Target, a bacterial glutaredoxin: MAEVIIYRTQYCPYCDMAKRLFREMEVPFEEIDITHDPEARAELIQRTGGKRTVPQIFINGTSVGGFTDVQALRRSGELDTMLATQ

Starting antibody Fv, with heavy (HC) and light (LC) chains each numbered sequentially: VH: EVQLVESGGGLVQPGGSLRLSCAASGFTLSDYTIHWVRQAPGKGLEWVAYIIPAVSHTYYADSVKGRFTISADTSKNTAYLQMNSLRAEDTAVYYCAREIKSDPGTYLLDRALDYWGQGTLVTVSS VL: DIQMTQSPSSLSASVGDRVTITCRASQSISDELAWYQQKPGKAPKLLIYSASTLQSGVPSRFSGSRSGTDFTLTISSLQPEDFATYYCQQSYDGKLTFGQGTKVEIK

Predicted structure:
């Protein structure tokens, strides 16, 4: 199975929508709650090349962006391809 | 055009109550976090509370916990601040403000406030 | 709780001067600091967020920087319309905390 990691904050509707998308696809994912975690916030910024937004989604270590980016990858079929690569 | 318009301020006795309204236009309220910030006459800015209408999450400054309630009616595109047990130190201009948002489908980590209303004056005096 | 200390409390400067306002956080807040301008009788206006990102429509003479827990707002060439009080604001701990303000007076 592909590794899916979602950086998120508490009470973030787009974060919840991203989680729901992967749940509907029956894809397991790990959440990293950065709300009160300065080390995780720094990690997010570094891994995304400076982005300061949530959600930030990684698939097999590749930054794919936020909810709308993942949604676009799903519409194009590219998301399924990425998730099939292990 | 993004606008926030506060109303409901006025003169009230200590221990009294007021309800403030924040009517939003030019954006959908439930897409943003909405804040109340107050400013006592001649003083600085003090954050009061926020609401995330999409998930009905609220958070309050310690100075107002248990006395103030922030709420939203998304069908009216309006946020509210119910103020109970008012004290003289609650005298201030009350602003509502919108939390900044950068990209579609994301939230910025900052809670910076990009649009503010004109404010409404609340005076608590015996 | 995170405290934000601004300095100076007030200053007077001439048109064309470089003006620097400092805000110090009582602990690390990363880059989660905003700057606001407030003119008398008006609501605050966002100038800078994320320590150094200029809000759309704000003149390029305004800039922000960070060194550790010290944050600086700079006005490179002060203009008559920059007469205002300036506030910093942190949001790192989920609460919003404003500095006490810096009043900028034009000589």
């Amino acid at each position: 199975m592909a590794e899916v990691i979602i950086y998120r904050t508490q009470y973030c509707p787009y974060c919840d929508m991203a989680k729901r998308l992967f749940r509907e696809m029956e894809v397991p994912f790990e959440e990293i709650d950065i709300t009160h975690d300065p080390e995780a916030r720094a990690e997010l910024i570094q891994r995304t090349g400076g982005k300061r937004t949530v959600p930030q989604i990684f698939i097999n270590g590749t930054s794919v962006g936020g909810f709308t980016d993942v949604q676009a990858l799903r519409r194009s079929g590219e998301l399924d391809t990425m998730l099939a690569t292990q | 055009e993004v606008q926030l318009v506060e109303s409901g301020g006025g003169l009230v006795q200590p221990g009294g109550s007021l309800r403030l309204s924040c009517a939003a236009s030019g954006f959908t309220l439930s897409d943003y976090t909405i804040h109340w910030v107050r400013q006592a006459p001649g003083k600085g800015l003090e954050w009061v509370a926020y609401i995330i209408p999409a998930v009905s999450h609220t958070y309050y400054a310690d100075s107002v916990k248990g006395r103030f309630t922030i709420s939203a009616d998304t069908s009216k595109n309006t946020a509210y601040l119910q103020m109970n047990s008012l004290r003289a130190e609650d005298t201030a201009v009350y602003y509502c403000a919108r939390e900044i948002k950068s990209d579609p489908g994301t939230y910025l980590l900052d809670r910076a406030l990009d649009y503010w209303g004109q404010g409404t004056l609340v005076t608590v005096s015996s | 709780d995170i405290q934000m200390t601004q300095s100076p409390s007030s200053l007077s400067a001439s048109v064309g001067d470089r003006v620097t306002i400092t805000c110090r956080a009582s602990q690390s807040i990363s880059d989660e600091l905003a700057w606001y301008q407030q003119k008398p009788g008006k609501a605050p206006k966002l100038l800078i967020y994320s320590a150094s990102t200029l809000q759309s429509g704000v003149p390029s003479r305004f800039s922000g920087s960070r060194s550790g827990t010290d944050f600086t707002l700079t006005i490179s060439s002060l203009q008559p319309e920059d007469f205002a009080t300036y506030y910093c604001q942190q949001s790192y701990d989920g609460k919003l905390t404003f500095g006490q303000g810096t009043k900028v007076e034009i000589k």

All structures and binding outcomes here come from computation, and none from experiment.

Design 1 is HC A54F + HC H57I + HC L109W, and predicted affinity is far lower than for the starting antibody, which remains the baseline. HC L109 lies against target I34, R52 and V54, HC H57 rests on target Y11, and HC A54 grazes target P13. Tryptophan may be too bulky for the leucine's site, but the variant has no reliable modelled placement and no single replacement can be blamed.

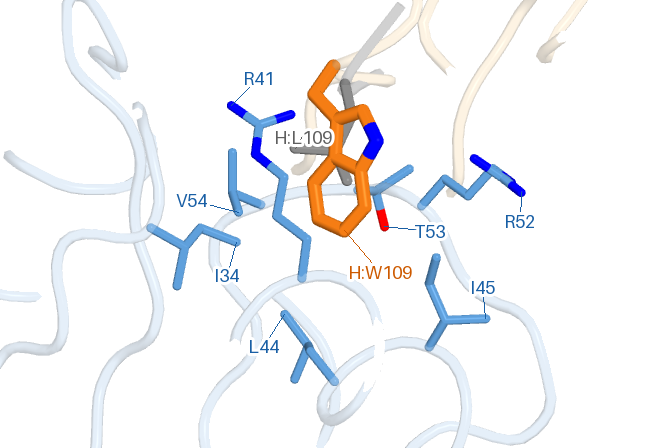
HC L109W near target I34, R52 and V54, with the old side chain gray, the new one orange and target residues blue. Only one of the repeated predictions is pictured each time, with dashes for its possible hydrogen bonds; the text goes by what most predictions agree on, which may be fewer bonds.

Design 2, HC G105S + HC L109D, gives a large predicted loss. HC G105 sits close to target Y14, P55, F67 and T68, where there may be little room for a side chain. Aspartate would also bring a charge against the nonpolar target I34 and V54. Both explanations are inferences, since the variant cannot be positioned with confidence.

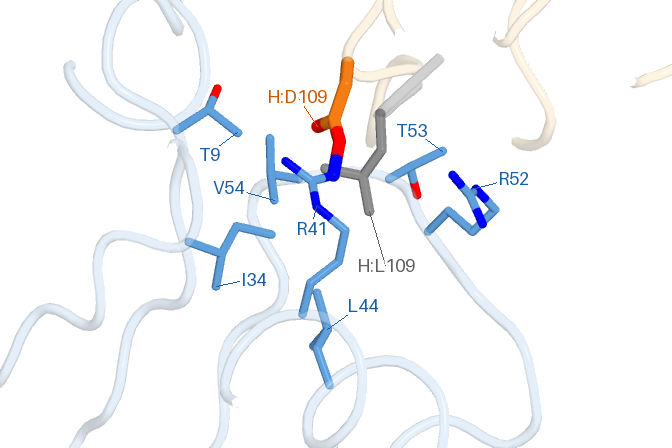
HC L109D with target I34, R52 and V54.

Design 3, HC K101F + LC S50D + LC Y92D, is predicted to bind more weakly. LC D50 gains a salt bridge to target R52, while position LC 92 trades packing on target P38 for a hydrogen bond to target H36. HC F101 loses the lysine's faint contact with target Y14. Packing also rearranges elsewhere, and the new polar contacts apparently do not make up for what is lost.

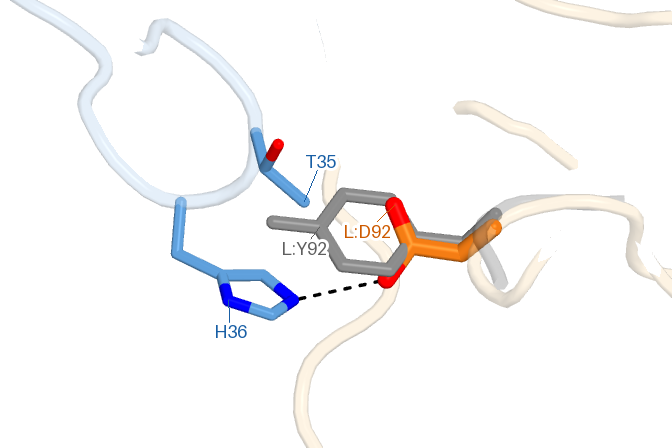
LC Y92D beside target T35 and H36, with the old binder laid onto the new pose.

Design 4 combines HC I52L + HC P104F + LC S50N and is computed to be strongly unfavorable. In the baseline, HC I52 covers target Y11 and P13, the HC P104 backbone hydrogen-bonds to target T68, and LC S50 brushes target R52. Removing proline could loosen CDR-H3, but no dependable complex emerges to identify the cause.

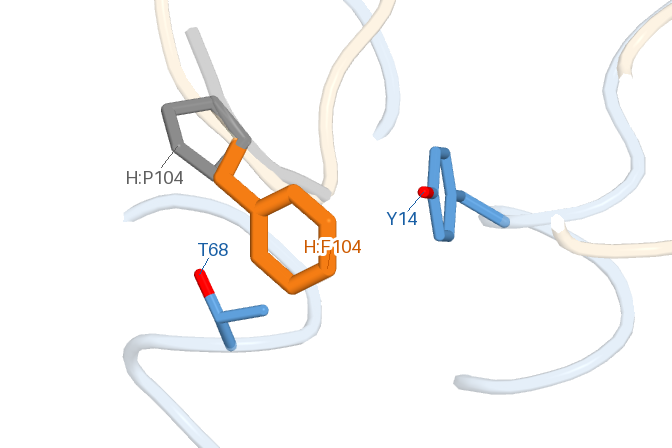
HC P104F with target Y14 and T68.

With design 5, HC P104D + HC G105L, predicted affinity is much lower. The original pair runs past target Y14, F67 and T68, and the variant's binding position is uncertain. Proline restricts the backbone and glycine allows close approaches, so this turn may depend on either property.

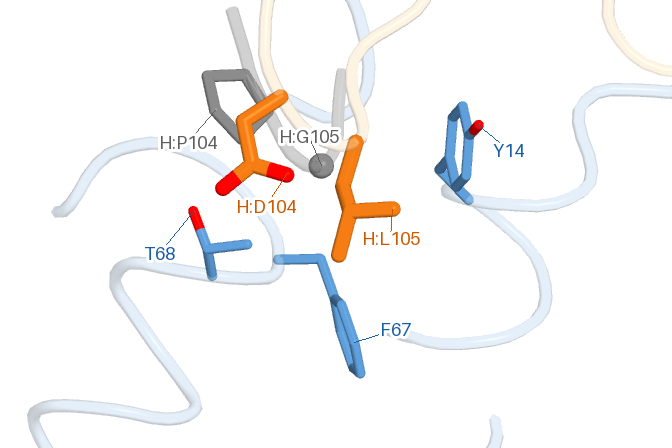
HC P104D + HC G105L near target Y14, F67 and T68.

Design 6, HC L108N + LC S30D + LC D93T, brings a large predicted gain and becomes the baseline. LC D30 forms a salt bridge with target R52, where serine had no lasting contact, and LC T93 sits more fully against target H36. LC Y92 leaves target P38 and gains a backbone hydrogen bond to target R41. HC N108, like the leucine, only skims target R52 and T53. Added negative charge plausibly suits these arginines, though this design alone cannot apportion the credit.

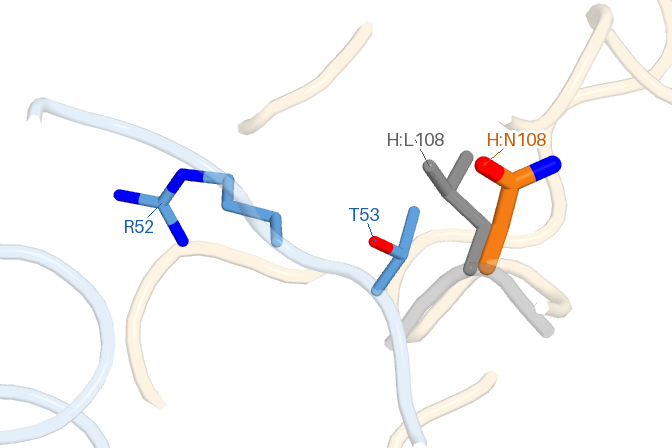
HC L108N beside target R52 and T53.

Design 7 is HC Y107H, which is predicted to bind more tightly and is carried forward. Both rings contact target C12 and P13, and both residues pair their backbone with that of target V54. Tyrosine hydrogen-bonds to the backbone of target Y11 and C12, whereas histidine bonds to the backbone of target Y14 and also packs against that residue. The smaller polar ring seems to fit this site better.

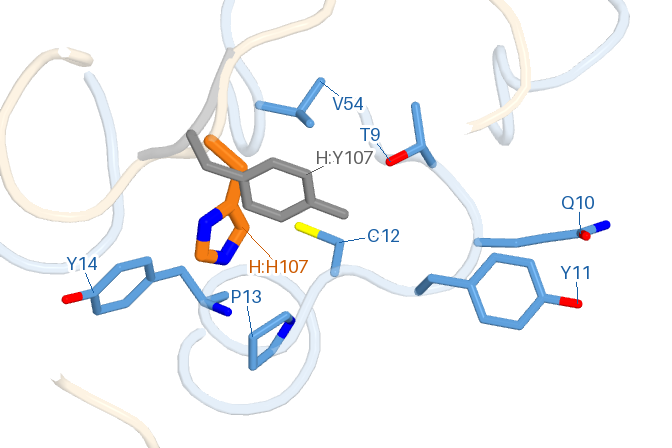
HC Y107H among target C12, P13, Y14 and V54.

Design 8, HC Y50Q, leaves predicted affinity about the same, and the baseline stands. Tyrosine only just reaches target Y11, and glutamine makes no persistent contact, so there seems little to lose. A salt bridge appears between LC E32 and target R52 without evident net benefit.

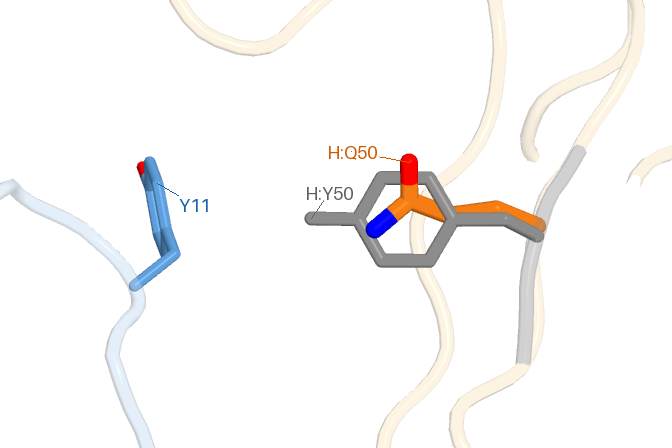
HC Y50Q next to target Y11.

Design 9, LC S50Y, is computed to be neutral and is not kept. Tyrosine lies against target R52, which serine hardly reached, and HC H107 gains a hydrogen bond to target T9. The contacts do not explain why these additions bring no advantage.

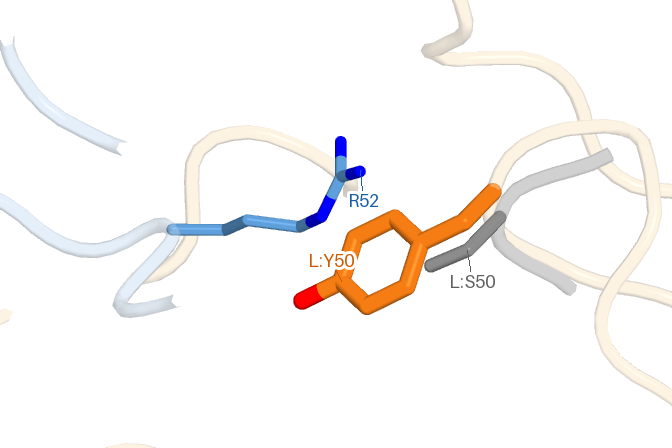
LC S50Y next to target R52.

Design 10, the reversion HC N108L, produces a large predicted loss. Leucine actually packs against target T53, while asparagine has only glancing contact with target R52 and T53. This isolates HC N108 as important in the baseline, although its target contacts do not show why. A polar side chain may support the loop's shape or tolerate solvent better. Asparagine stays.

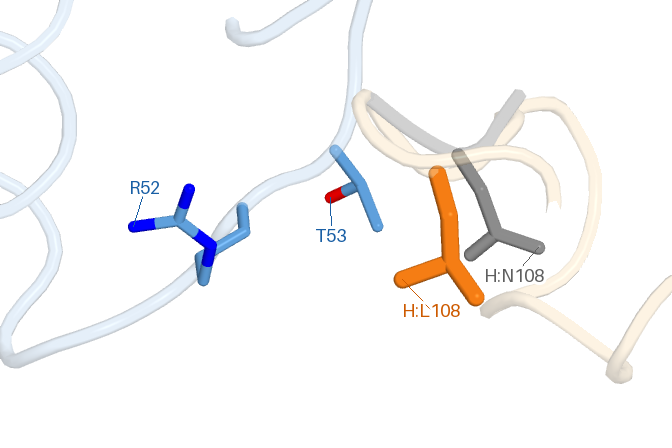
HC N108L with target R52 and T53.

For design 11, LC S28Y, predicted affinity is essentially unchanged. The ring settles on target P38, which serine merely brushed. This contact is probably too peripheral to matter, and the baseline keeps serine.

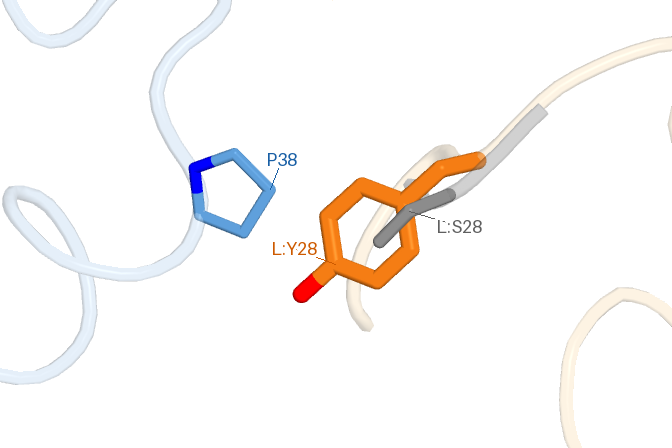
LC S28Y beside target P38.

Design 12, HC T106S + HC N108I + HC L109E, is predicted to bind far more weakly. Without threonine's methyl group, HC S106 keeps only light contact with target T53, V54 and P55. HC I108 leans on target T53, as the unfavorable leucine did. HC E109 hydrogen-bonds to target T9 and contacts target R41, but gives up the packing on target I34, R52 and V54 and the backbone bond to target R52. Any of these replacements could contribute.

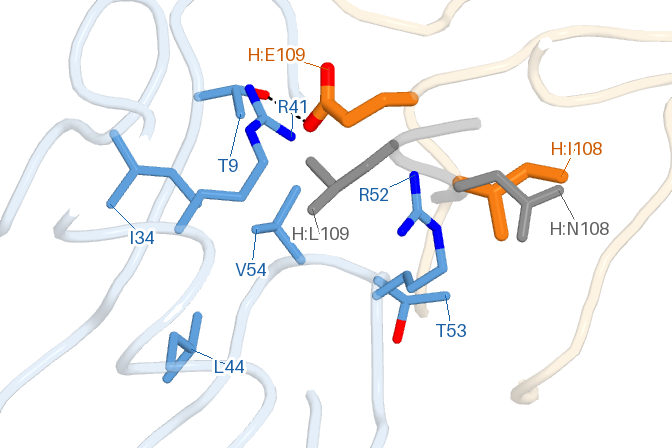
HC N108I + HC L109E near target T9, I34, R41, R52 and T53.

Design 13, HC T106S + HC D110S + LC D30G, is computed to be unfavorable. HC S106 again loosens contact with target T53, V54 and P55. The other replacements remove acids lying near target R52 and, for LC D30, target R41, and neither new residue holds a contact. Reduced packing and poorer charge complementarity are both plausible causes.

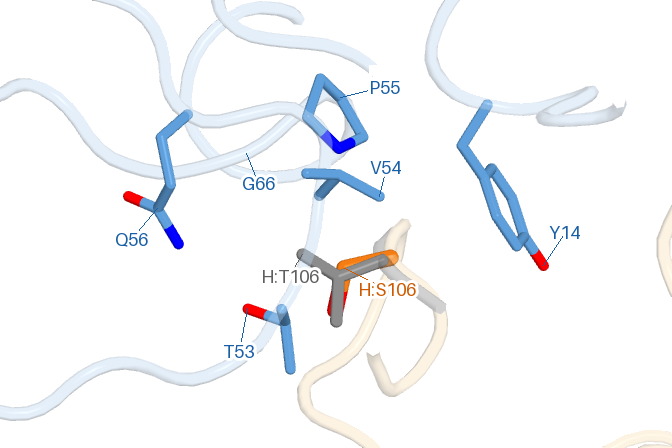
HC T106S with target Y14, T53, V54 and P55.

Design 14 is HC Y50Q + HC A54Y, and predicted affinity is higher, making it the baseline. HC Q50 now hydrogen-bonds to target Y11. HC Y54 lightly touches target Y14, as alanine did, and also target T68. Elsewhere, HC I52 gains packing on target Y14, and LC D30 and LC D31 engage target R41 as LC Y92 releases it. Since HC Y50Q alone was neutral, the gain appears to need HC A54Y, either by itself or together with the glutamine.

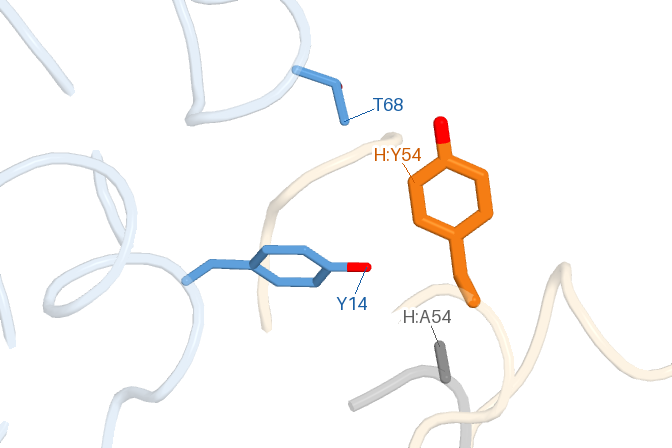
HC A54Y near target Y14 and T68.

Design 15, HC I52H, gives a large predicted loss. Isoleucine packs against target P13 and Y14, whereas histidine retains only a faint contact with the latter. Across the interface, LC D30 and LC D31 lose their salt bridges to target R41. A polar ring probably matches this nonpolar patch poorly and may shift the whole antibody.

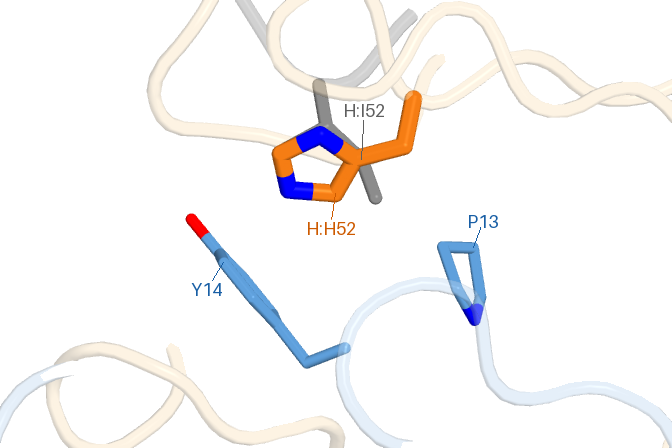
HC I52H beside target P13 and Y14.

With design 16, HC D103L, predicted affinity is lower. Leucine rests against target K51 and T53 but cannot form the aspartate's salt bridge to target K51. The hydrogen bond from HC Q50 to target Y11 also disappears. Although LC D30 and LC E32 gain salt bridges to target R52, the original charge pair seems worth more than the new packing.

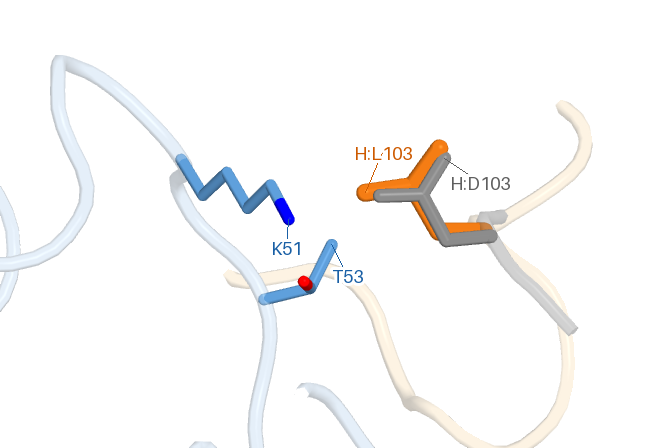
HC D103L with target K51 and T53.

The best overall is design 14, with predicted affinity far higher than at the start and a confidently modelled interface. It carries HC Y50Q + HC A54Y + HC Y107H + HC L108N + LC S30D + LC D93T.

Final sequence: VH: EVQLVESGGGLVQPGGSLRLSCAASGFTLSDYTIHWVRQAPGKGLEWVAQIIPYVSHTYYADSVKGRFTISADTSKNTAYLQMNSLRAEDTAVYYCAREIKSDPGTHNLDRALDYWGQGTLVTVSS VL: DIQMTQSPSSLSASVGDRVTITCRASQSIDDELAWYQQKPGKAPKLLIYSASTLQSGVPSRFSGSRSGTDFTLTISSLQPEDFATYYCQQSYTGKLTFGQGTKVEIK

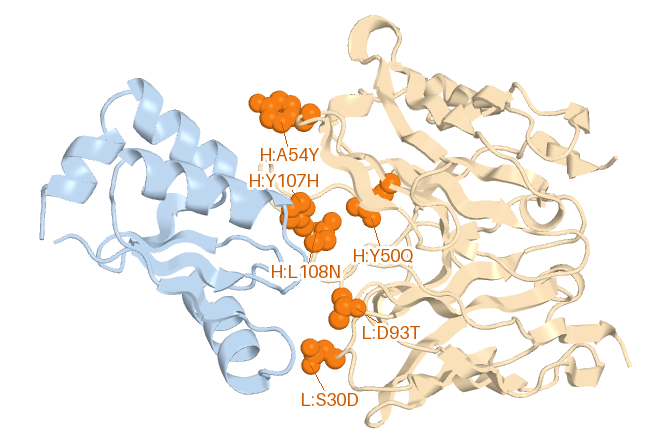
The whole final complex, with the target pale blue, the binder pale orange and side chains that differ from the start as orange spheres.

Against this target, the predictions favor a CDR-H3 that pairs backbone to backbone, HC G105 with target F67, HC H107 with target V54, and HC L109 with target R52. Single replacements support histidine over tyrosine at HC 107, against target C12, P13 and Y14, asparagine over leucine at HC 108, and an acid at HC 103 facing target K51. Combined replacements suggest, less firmly, keeping HC P104 and HC G105 by target T68, threonine at HC 106, and a medium-sized nonpolar residue at HC 109 against target I34 and V54.

Around that loop, the predictions favor nonpolar HC I52 on target P13 and Y14, and HC Y54 together with HC Q50, which hydrogen-bonds to target Y11. In the final model, HC V55 covers target Y14 and M17, and HC H57, HC Y59 and HC R111 also meet target Y11. The light chain offers acidic LC D30, LC D31 and LC E32 to the basic patch of target R41 and R52, with aromatic LC Y92 on target T35 and H36.

The predictions argue against histidine at HC 52 and leucine at HC 103 or HC 108, and probably against bulky or acidic residues at HC 109 and changes to the proline-glycine turn. Tyrosine at LC 28 or LC 50 adds contact without a predicted gain, so more contact alone is not a reason to keep a replacement.